The surface that this minibinder covered lay near the N-terminus of a bacterial acyltransferase, where short strands and their connecting loops offered exposed backbone and a patch of aromatic side chains. Everything said here about structures and binding comes from computed predictions, and none of it was measured.

The target sequence was: MTRDMFGSEPWLVTFGDNVYVAAGVQFITHDGATIVLRKRVPDLEWTAPITIGNDVFLGLRALILPGVRIGDGSIVGAGAVVTRDVPDNSVVGGSPARRISSTDEYLEKMKAKSLGLGHLSGAEKDARLRELFDDNRSDDGRQEG

The starting binder was: MKIYTLKEFKEILKEIKKKFAEEPGDIIGVTRYYILDENGKKVEALVFFDIKTKEIEVDLRPLN

The two are predicted to dock like this:
């Protein structure tokens, strides 16, 4: 599980506290493309550490490239290819990743959209989600308020 | 910097499992601790908690 997220040098990836890494994220500390140029420059090598700060979320299948520092409180969107440092309090996405907003701005947008279910889990949360979105329950005599 | 004994660290791991026992998601939580190993040497412990499977992996790294 954790071995799938690291490349050749897992010890070059450092983490702060409260970091969440979604499925399929890859930390790439070694630029493997250098091997095809070693006929021209026999000792060509680029390997560099990746530093993840505190309170960071890395979205599904994001790629973090060698030498990148991701600042505190930042969110990396799903599928992002992060080629440059991400400042603190930043939401980034895309390939190559670009800043979308601050994390504070993201929080305000999400507060307006929140279902208020983040404190629930398991069967209770699933039941609440079914009340909101289950087409079969809606068709089976659900009363409109 | 708080440095934990191995006994204290084992209790921390139990508390992590309790905290996320019912949390959903295909996500890995990562937290860093500093602990004393069985020889009394300070090491960094990276704790990877798989929120989906509820399994913990610990990566011990030298401090220098």
């Amino acid at each position: 599980m954790t071995r799938d997220m690291f490349g050749s040098e897992p010890w070059l990836v450092t983490f702060g506290d409260n970091v969440y890494v979604a499925a399929g994220v890859q930390f790439i500390t070694h630029d493997g493309a250098t091997i095809v140029l070693r006929k021209r420059v026999p000792d060509l090598e680029w390997t560099a550490p990746i530093t993840i700060g505190n309170d960071v979320f890395l979205g599904l299948r994001a790629l973090i490239l060698p030498g990148v520092r991701i600042g505190d409180g930042s969110i990396v969107g799903a599928g992002a290819v992060v080629t440059r440092d991400v400042p603190d309090n930043s939401v980034v996405g895309g390939s190559p990743a670009r800043r979308i907003s601050s994390t504070d701005e993201y929080l305000e947008k999400m507060k307006a959209k929140s279902l208020g279910l983040g404190h629930l889990s398991g069967a209770e949360k699933d039941a609440r989600l079914r009340e909101l979105f289950d087409d079969n329950r809606s068709d089976d005599g659900r009363q409109e308020g | 910097m708080k440095i934990y004994t191995l006994k204290e660290f084992k209790e921390i791991l139990k508390e992590i499992k309790k905290k996320f026992a019912e949390e959903p998601g295909d996500i890995i939580g990562v937290t860093r601790y500093y602990i004393l190993d069985e020889n009394g040497k300070k090491v960094e412990a990276l704790v990877f908690f798989d929120i989906k499977t509820k399994e913990i992996e610990v990566d011990l790294r030298p401090l220098n």

The binder's first strand paired with the target, I28 hydrogen bonding backbone to backbone with target V21, and V30 with target V19. Its second strand brought L46 and F48 against the target's phenylalanines, while binder F20, I27 and I51 gathered around target Y20.

The first step was R61F, and versus the starting design this variant was predicted to be a far weaker binder. In the binder's third strand, R61 had hydrogen bonded to the backbone of target P10, W11 and V13 and rested against W11. With phenylalanine, the complex could not be placed reliably, plausibly because the ring had no donors for those backbone carbonyls.

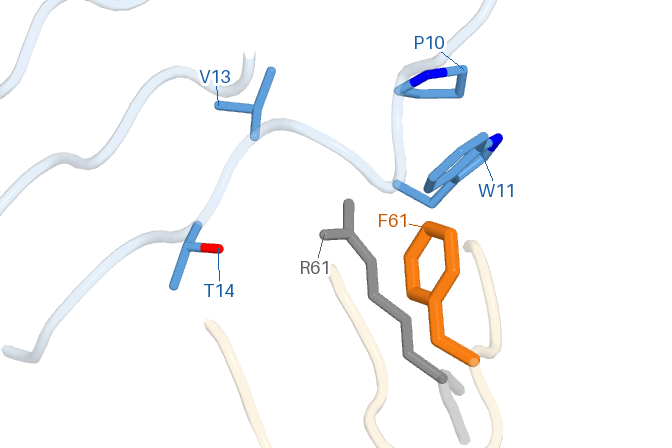
R61F is shown near target P10, W11, V13 and T14, with the old side chain gray, the new one orange and target residues blue. Only one of the repeated predictions is pictured each time, with dashes for its possible hydrogen bonds; the description keeps to bonds found in a majority of the models.

Next came I28F, and predicted binding deteriorated sharply. Binder I28 had lain against target M5 while its backbone paired with V21. The variant gave no dependable binding mode. The side chain was still hydrophobic, so I suspect its shape: a rigid ring may have fitted poorly where a compact, strand-favoring isoleucine had sat.

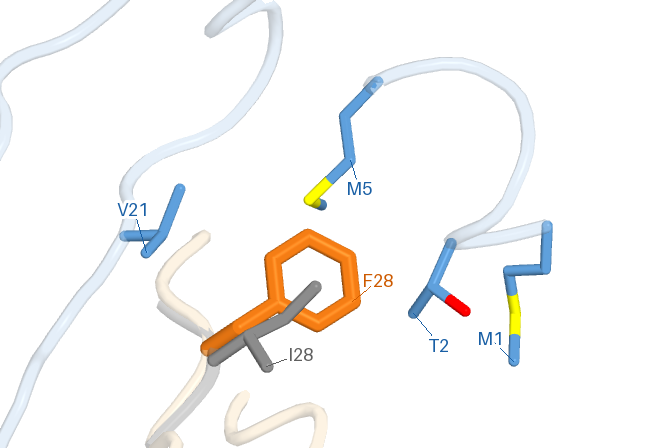
I28F is shown with target M1, T2, M5 and V21.

Carrying R61E, the modelled complex appeared much less stable than the working design. No convincing arrangement emerged to replace the arginine's bonds to the target backbone. Glutamate was polar, but like phenylalanine it could not donate to carbonyls, which suggested that this site needed a hydrogen bond donor.

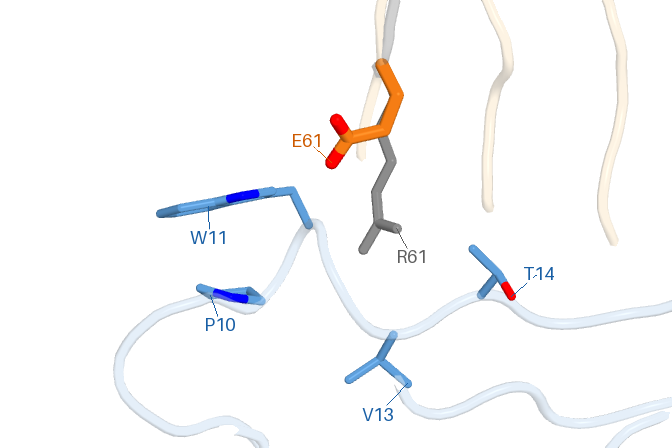
R61E is shown with target P10, W11, V13 and T14, the variant laid onto the earlier design's pose.

For I28Y, computed binding was far lower. The isoleucine's contacts with target M5 and V21 gave way to an uncertain placement of the binder. Both aromatics had now fared alike here, consistent with limited room beside the paired strands.

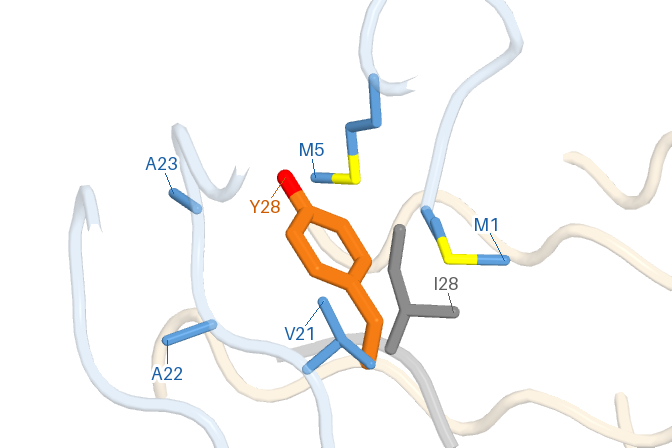
I28Y is shown with target M1, M5, V21, A22 and A23.

With F48Q installed, the binder was expected to prove markedly inferior. F48, in its second strand, had nestled against target F6 and F15, and the glutamine variant could not be docked with confidence. A flexible amide was presumably a poor substitute for a ring in that aromatic cluster.

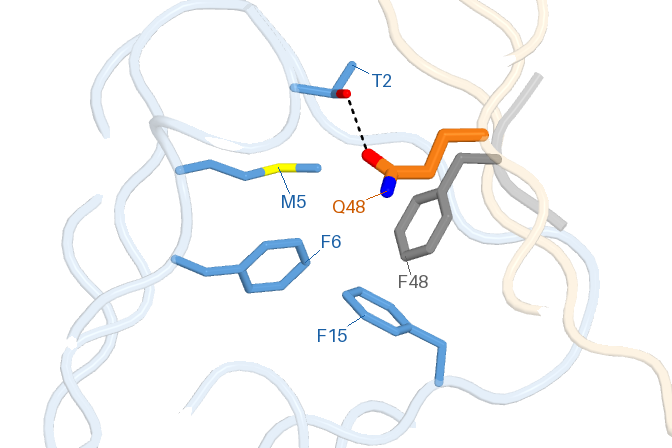
F48Q is shown with target T2, M5, F6 and F15.

Versus the working design, the T31N variant was predicted to be a far stronger binder. In the binder's first strand, threonine had only grazed target G16, D17 and N18. Asparagine settled against D17 and hydrogen bonded to the backbone of N18, so its amide seemed to reach a turn that the shorter hydroxyl had not.

Elsewhere, the backbone of binder A21 gained a hydrogen bond to target Y20, and I27 met target A22. Binder E22 traded its hydrogen bond to target S121 for simple contact, and D26 stopped packing against target A23. T31N was carried forward into the working design.

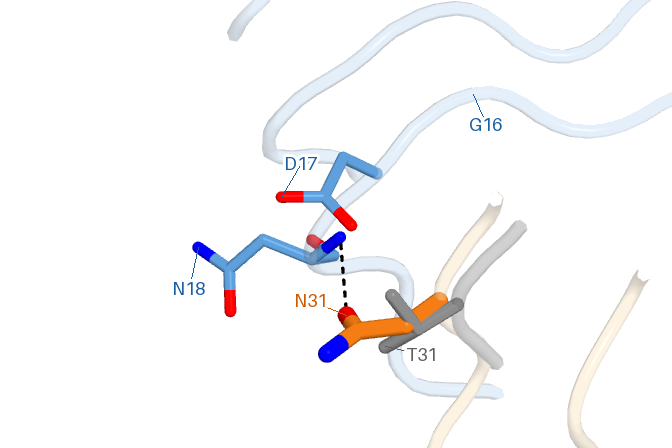
T31N is shown with target G16, D17 and N18.

The following step tried F48Q on this new background, and predicted binding deteriorated steeply. The phenylalanine had been touching target T2 as well as F6 and F15, and without it the binder's position was again unresolved. Evidently N31 could not make up for the missing ring.

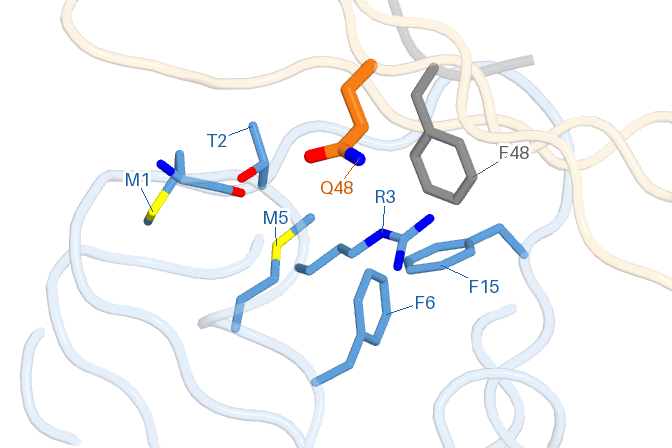
F48Q is shown with target M1, T2, R3, M5, F6 and F15.

Carrying N31V, the computed complex appeared far less stable than the working design. Valine merely brushed target D17 and lost the bond to the N18 backbone, and binder A21 let go of target Y20. New contacts from binder E22, D26 and E57, to target G122, A23 and M1 respectively, did not compensate. Valine resembled the original threonine in shape, and neither apparently had the reach or bonding geometry of the amide.

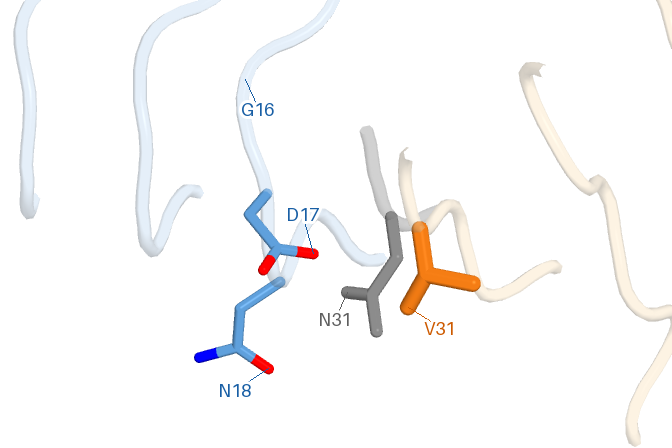
N31V is shown with target G16, D17 and N18.

For R32I, predicted binding was much lower. Binder R32, in the first strand, had lain over target G16 and made a backbone hydrogen bond with D17. The isoleucine variant yielded no trustworthy pose. A branched hydrocarbon probably suited this polar, acidic turn badly.

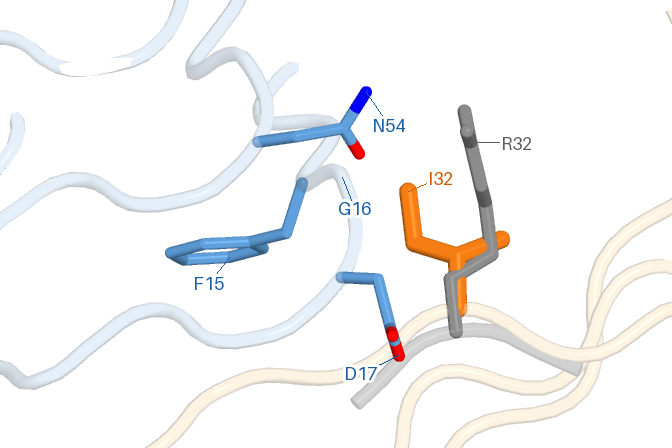
R32I is shown with target F15, G16, D17 and N54, the variant laid onto the earlier design's pose.

With G29Y installed, the binder was expected to prove superior. Glycine, in the middle of the pairing strand, had made only glancing contact with target V19, whereas tyrosine lay against target N18 and Y20. The ring likely covered surface that had been left bare, and may also have steadied the strand.

Binder V30 now packed against target V19, D26 returned to A23, and E22 swapped its packing on S121 back for a hydrogen bond. Binder A21 lost its bond to target Y20, and I28 its contact with M1. G29Y joined T31N in the working design.

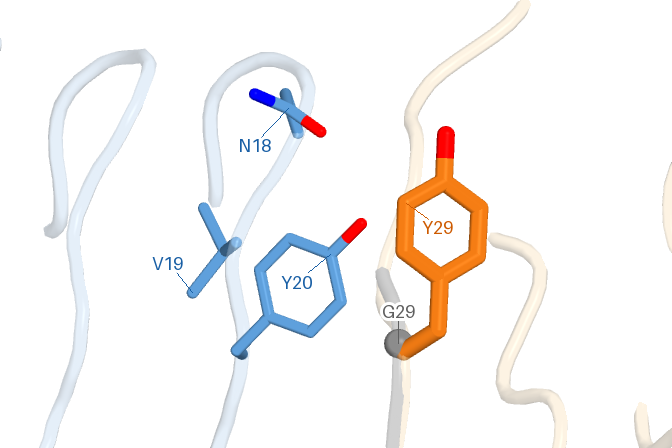
G29Y is shown with target N18, V19 and Y20.

Versus the working design, the K19R variant was predicted to be about as good a binder. Lysine, on the binder's helix, had scarcely reached target Y20, and arginine hydrogen bonded to it. A bond from so flexible a side chain may have been worth little in competition with water, and K19 stayed.

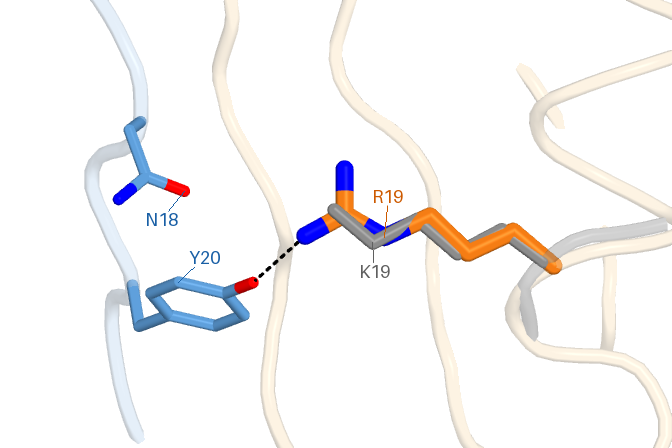
K19R is shown with target N18 and Y20.

Then came D26E, and modelled binding was essentially unchanged. In the loop before the binder's first strand, glutamate kept the backbone hydrogen bond with target A23 but gave up the aspartate's packing against it. That packing therefore seemed dispensable. The edit was not retained.

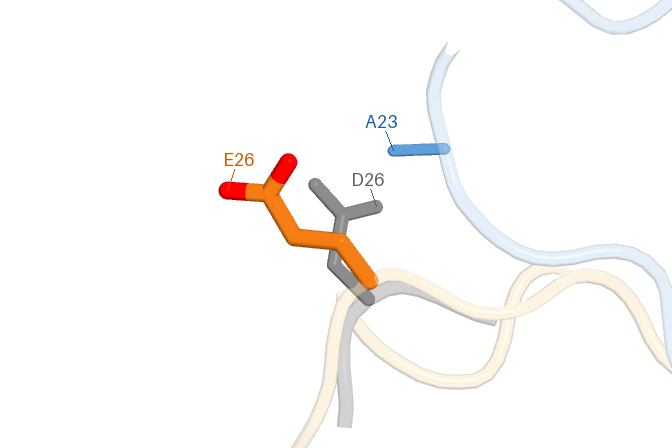
D26E is shown with target A23.

Carrying L46D, the predicted complex appeared far less stable than the working design. Leucine, in the binder's second strand, had rested on target F15, while aspartate touched F6 instead. Binder R32 also lost contact with target G16, and R61 its bond to the P10 backbone. Putting a charge against the aromatic patch was probably costly enough to disturb the wider interface.

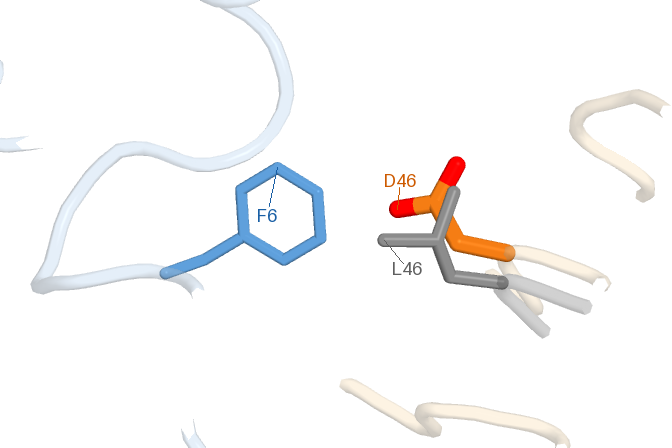
L46D is shown with target F6, the old binder laid onto the new pose.

For L46N, computed binding was roughly steady, and the leucine was kept. Asparagine hardly touched target F15, so the leucine's packing appeared not to be essential. Since asparagine and aspartate are nearly the same size, the pair pointed to negative charge as the trouble with L46D.

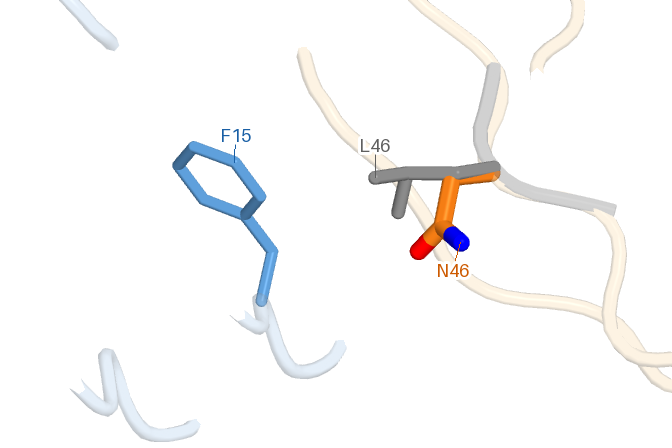
L46N is shown with target F15.

With R32H installed, the binder was expected to prove about equivalent. By now the arginine lay on target G16, formed a salt bridge with D17 and hydrogen bonded to N54. Histidine packed against G16 and D17 and hydrogen bonded to D17. Binder Y29 and N31 gained hydrogen bonds to target N18, although N31 lost the one to its backbone. Set beside R32I, this suggested that a polar partner for the turn mattered more than a salt bridge. R32 remained.

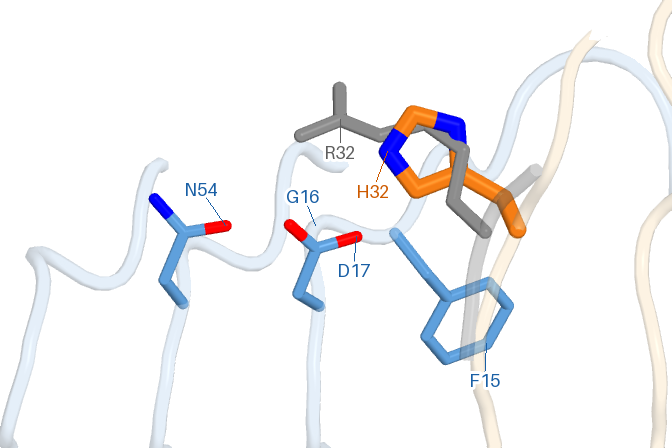
R32H is shown with target F15, G16, D17 and N54.

Versus the working design, the D26I variant was predicted to be a weaker binder. Isoleucine preserved both the backbone bond and the packing with target A23, so the contacts did not explain the drop. Given that glutamate had been tolerated, this binder loop may simply have preferred a polar or acidic residue.

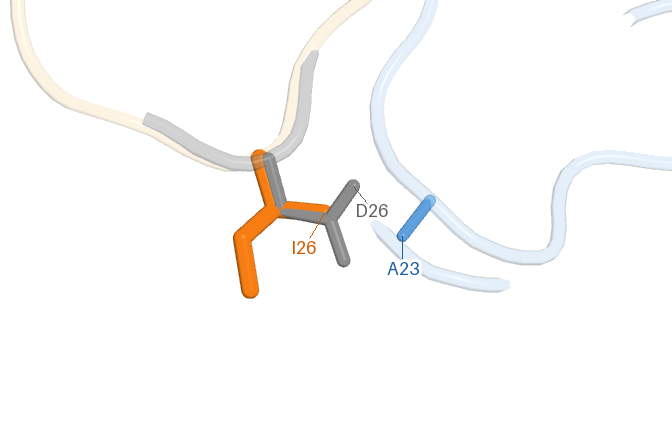
D26I is shown with target A23.

The next edit was I27L, and predicted binding stayed about level. Early in the binder's first strand, isoleucine had touched target Y20 and A22, and leucine kept A22 while exchanging Y20 for F57. Binder Y29 lost contact with target N18, and binder E57 its salt bridge with target R3. The site seemed to accept either aliphatic shape, and I27 was left in place.

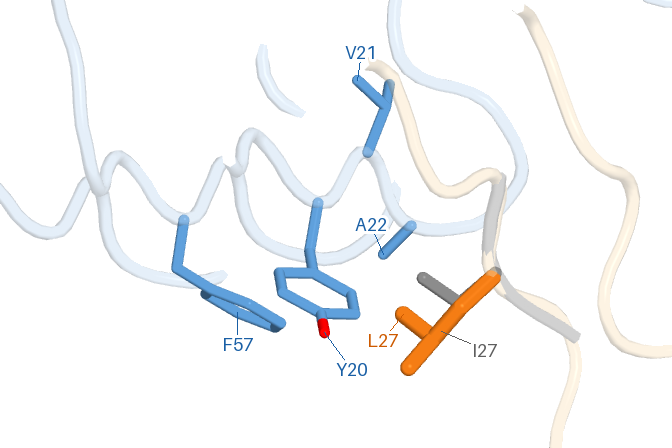
I27L is shown with target Y20, V21, A22 and F57.

The best design overall carried T31N and G29Y. It had a confidently modelled interface and was predicted to bind far better than the starting binder.

Its sequence was: MKIYTLKEFKEILKEIKKKFAEEPGDIIYVNRYYILDENGKKVEALVFFDIKTKEIEVDLRPLN

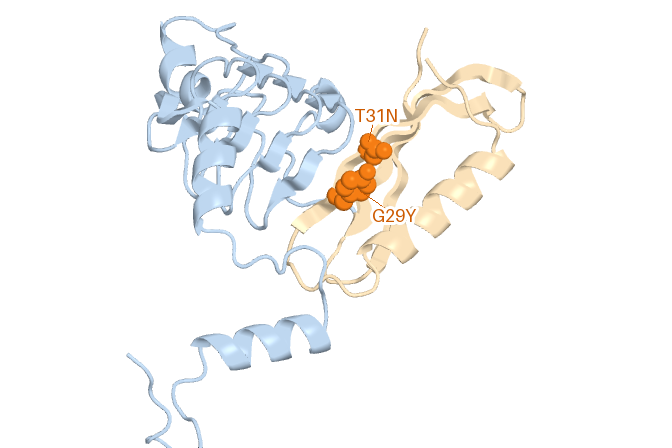
The whole final complex is shown with the target pale blue, the binder pale orange and the side chains that differ from the start as orange spheres.

For this target, the predictions favored a binder strand paired with the exposed backbone between target N18 and A23. Along that strand they preferred isoleucine at 28 against target M5, tyrosine at 29 over N18 and Y20, asparagine at 31 bonding to the N18 backbone, and a polar donor, arginine or histidine, at 32 beside D17. Beyond it, they favored phenylalanine at binder 48 against target F6 and F15, and arginine at 61 reaching the backbone of P10 and V13.

There was some latitude at binder positions 19, 26, 27 and 46, where arginine, glutamate, leucine and asparagine respectively changed little. The predictions argued against aromatics at 28, glutamine at 48, a side chain unable to donate hydrogen bonds at 61, negative charge at 46, and branched hydrophobic residues at 26, 31 and 32.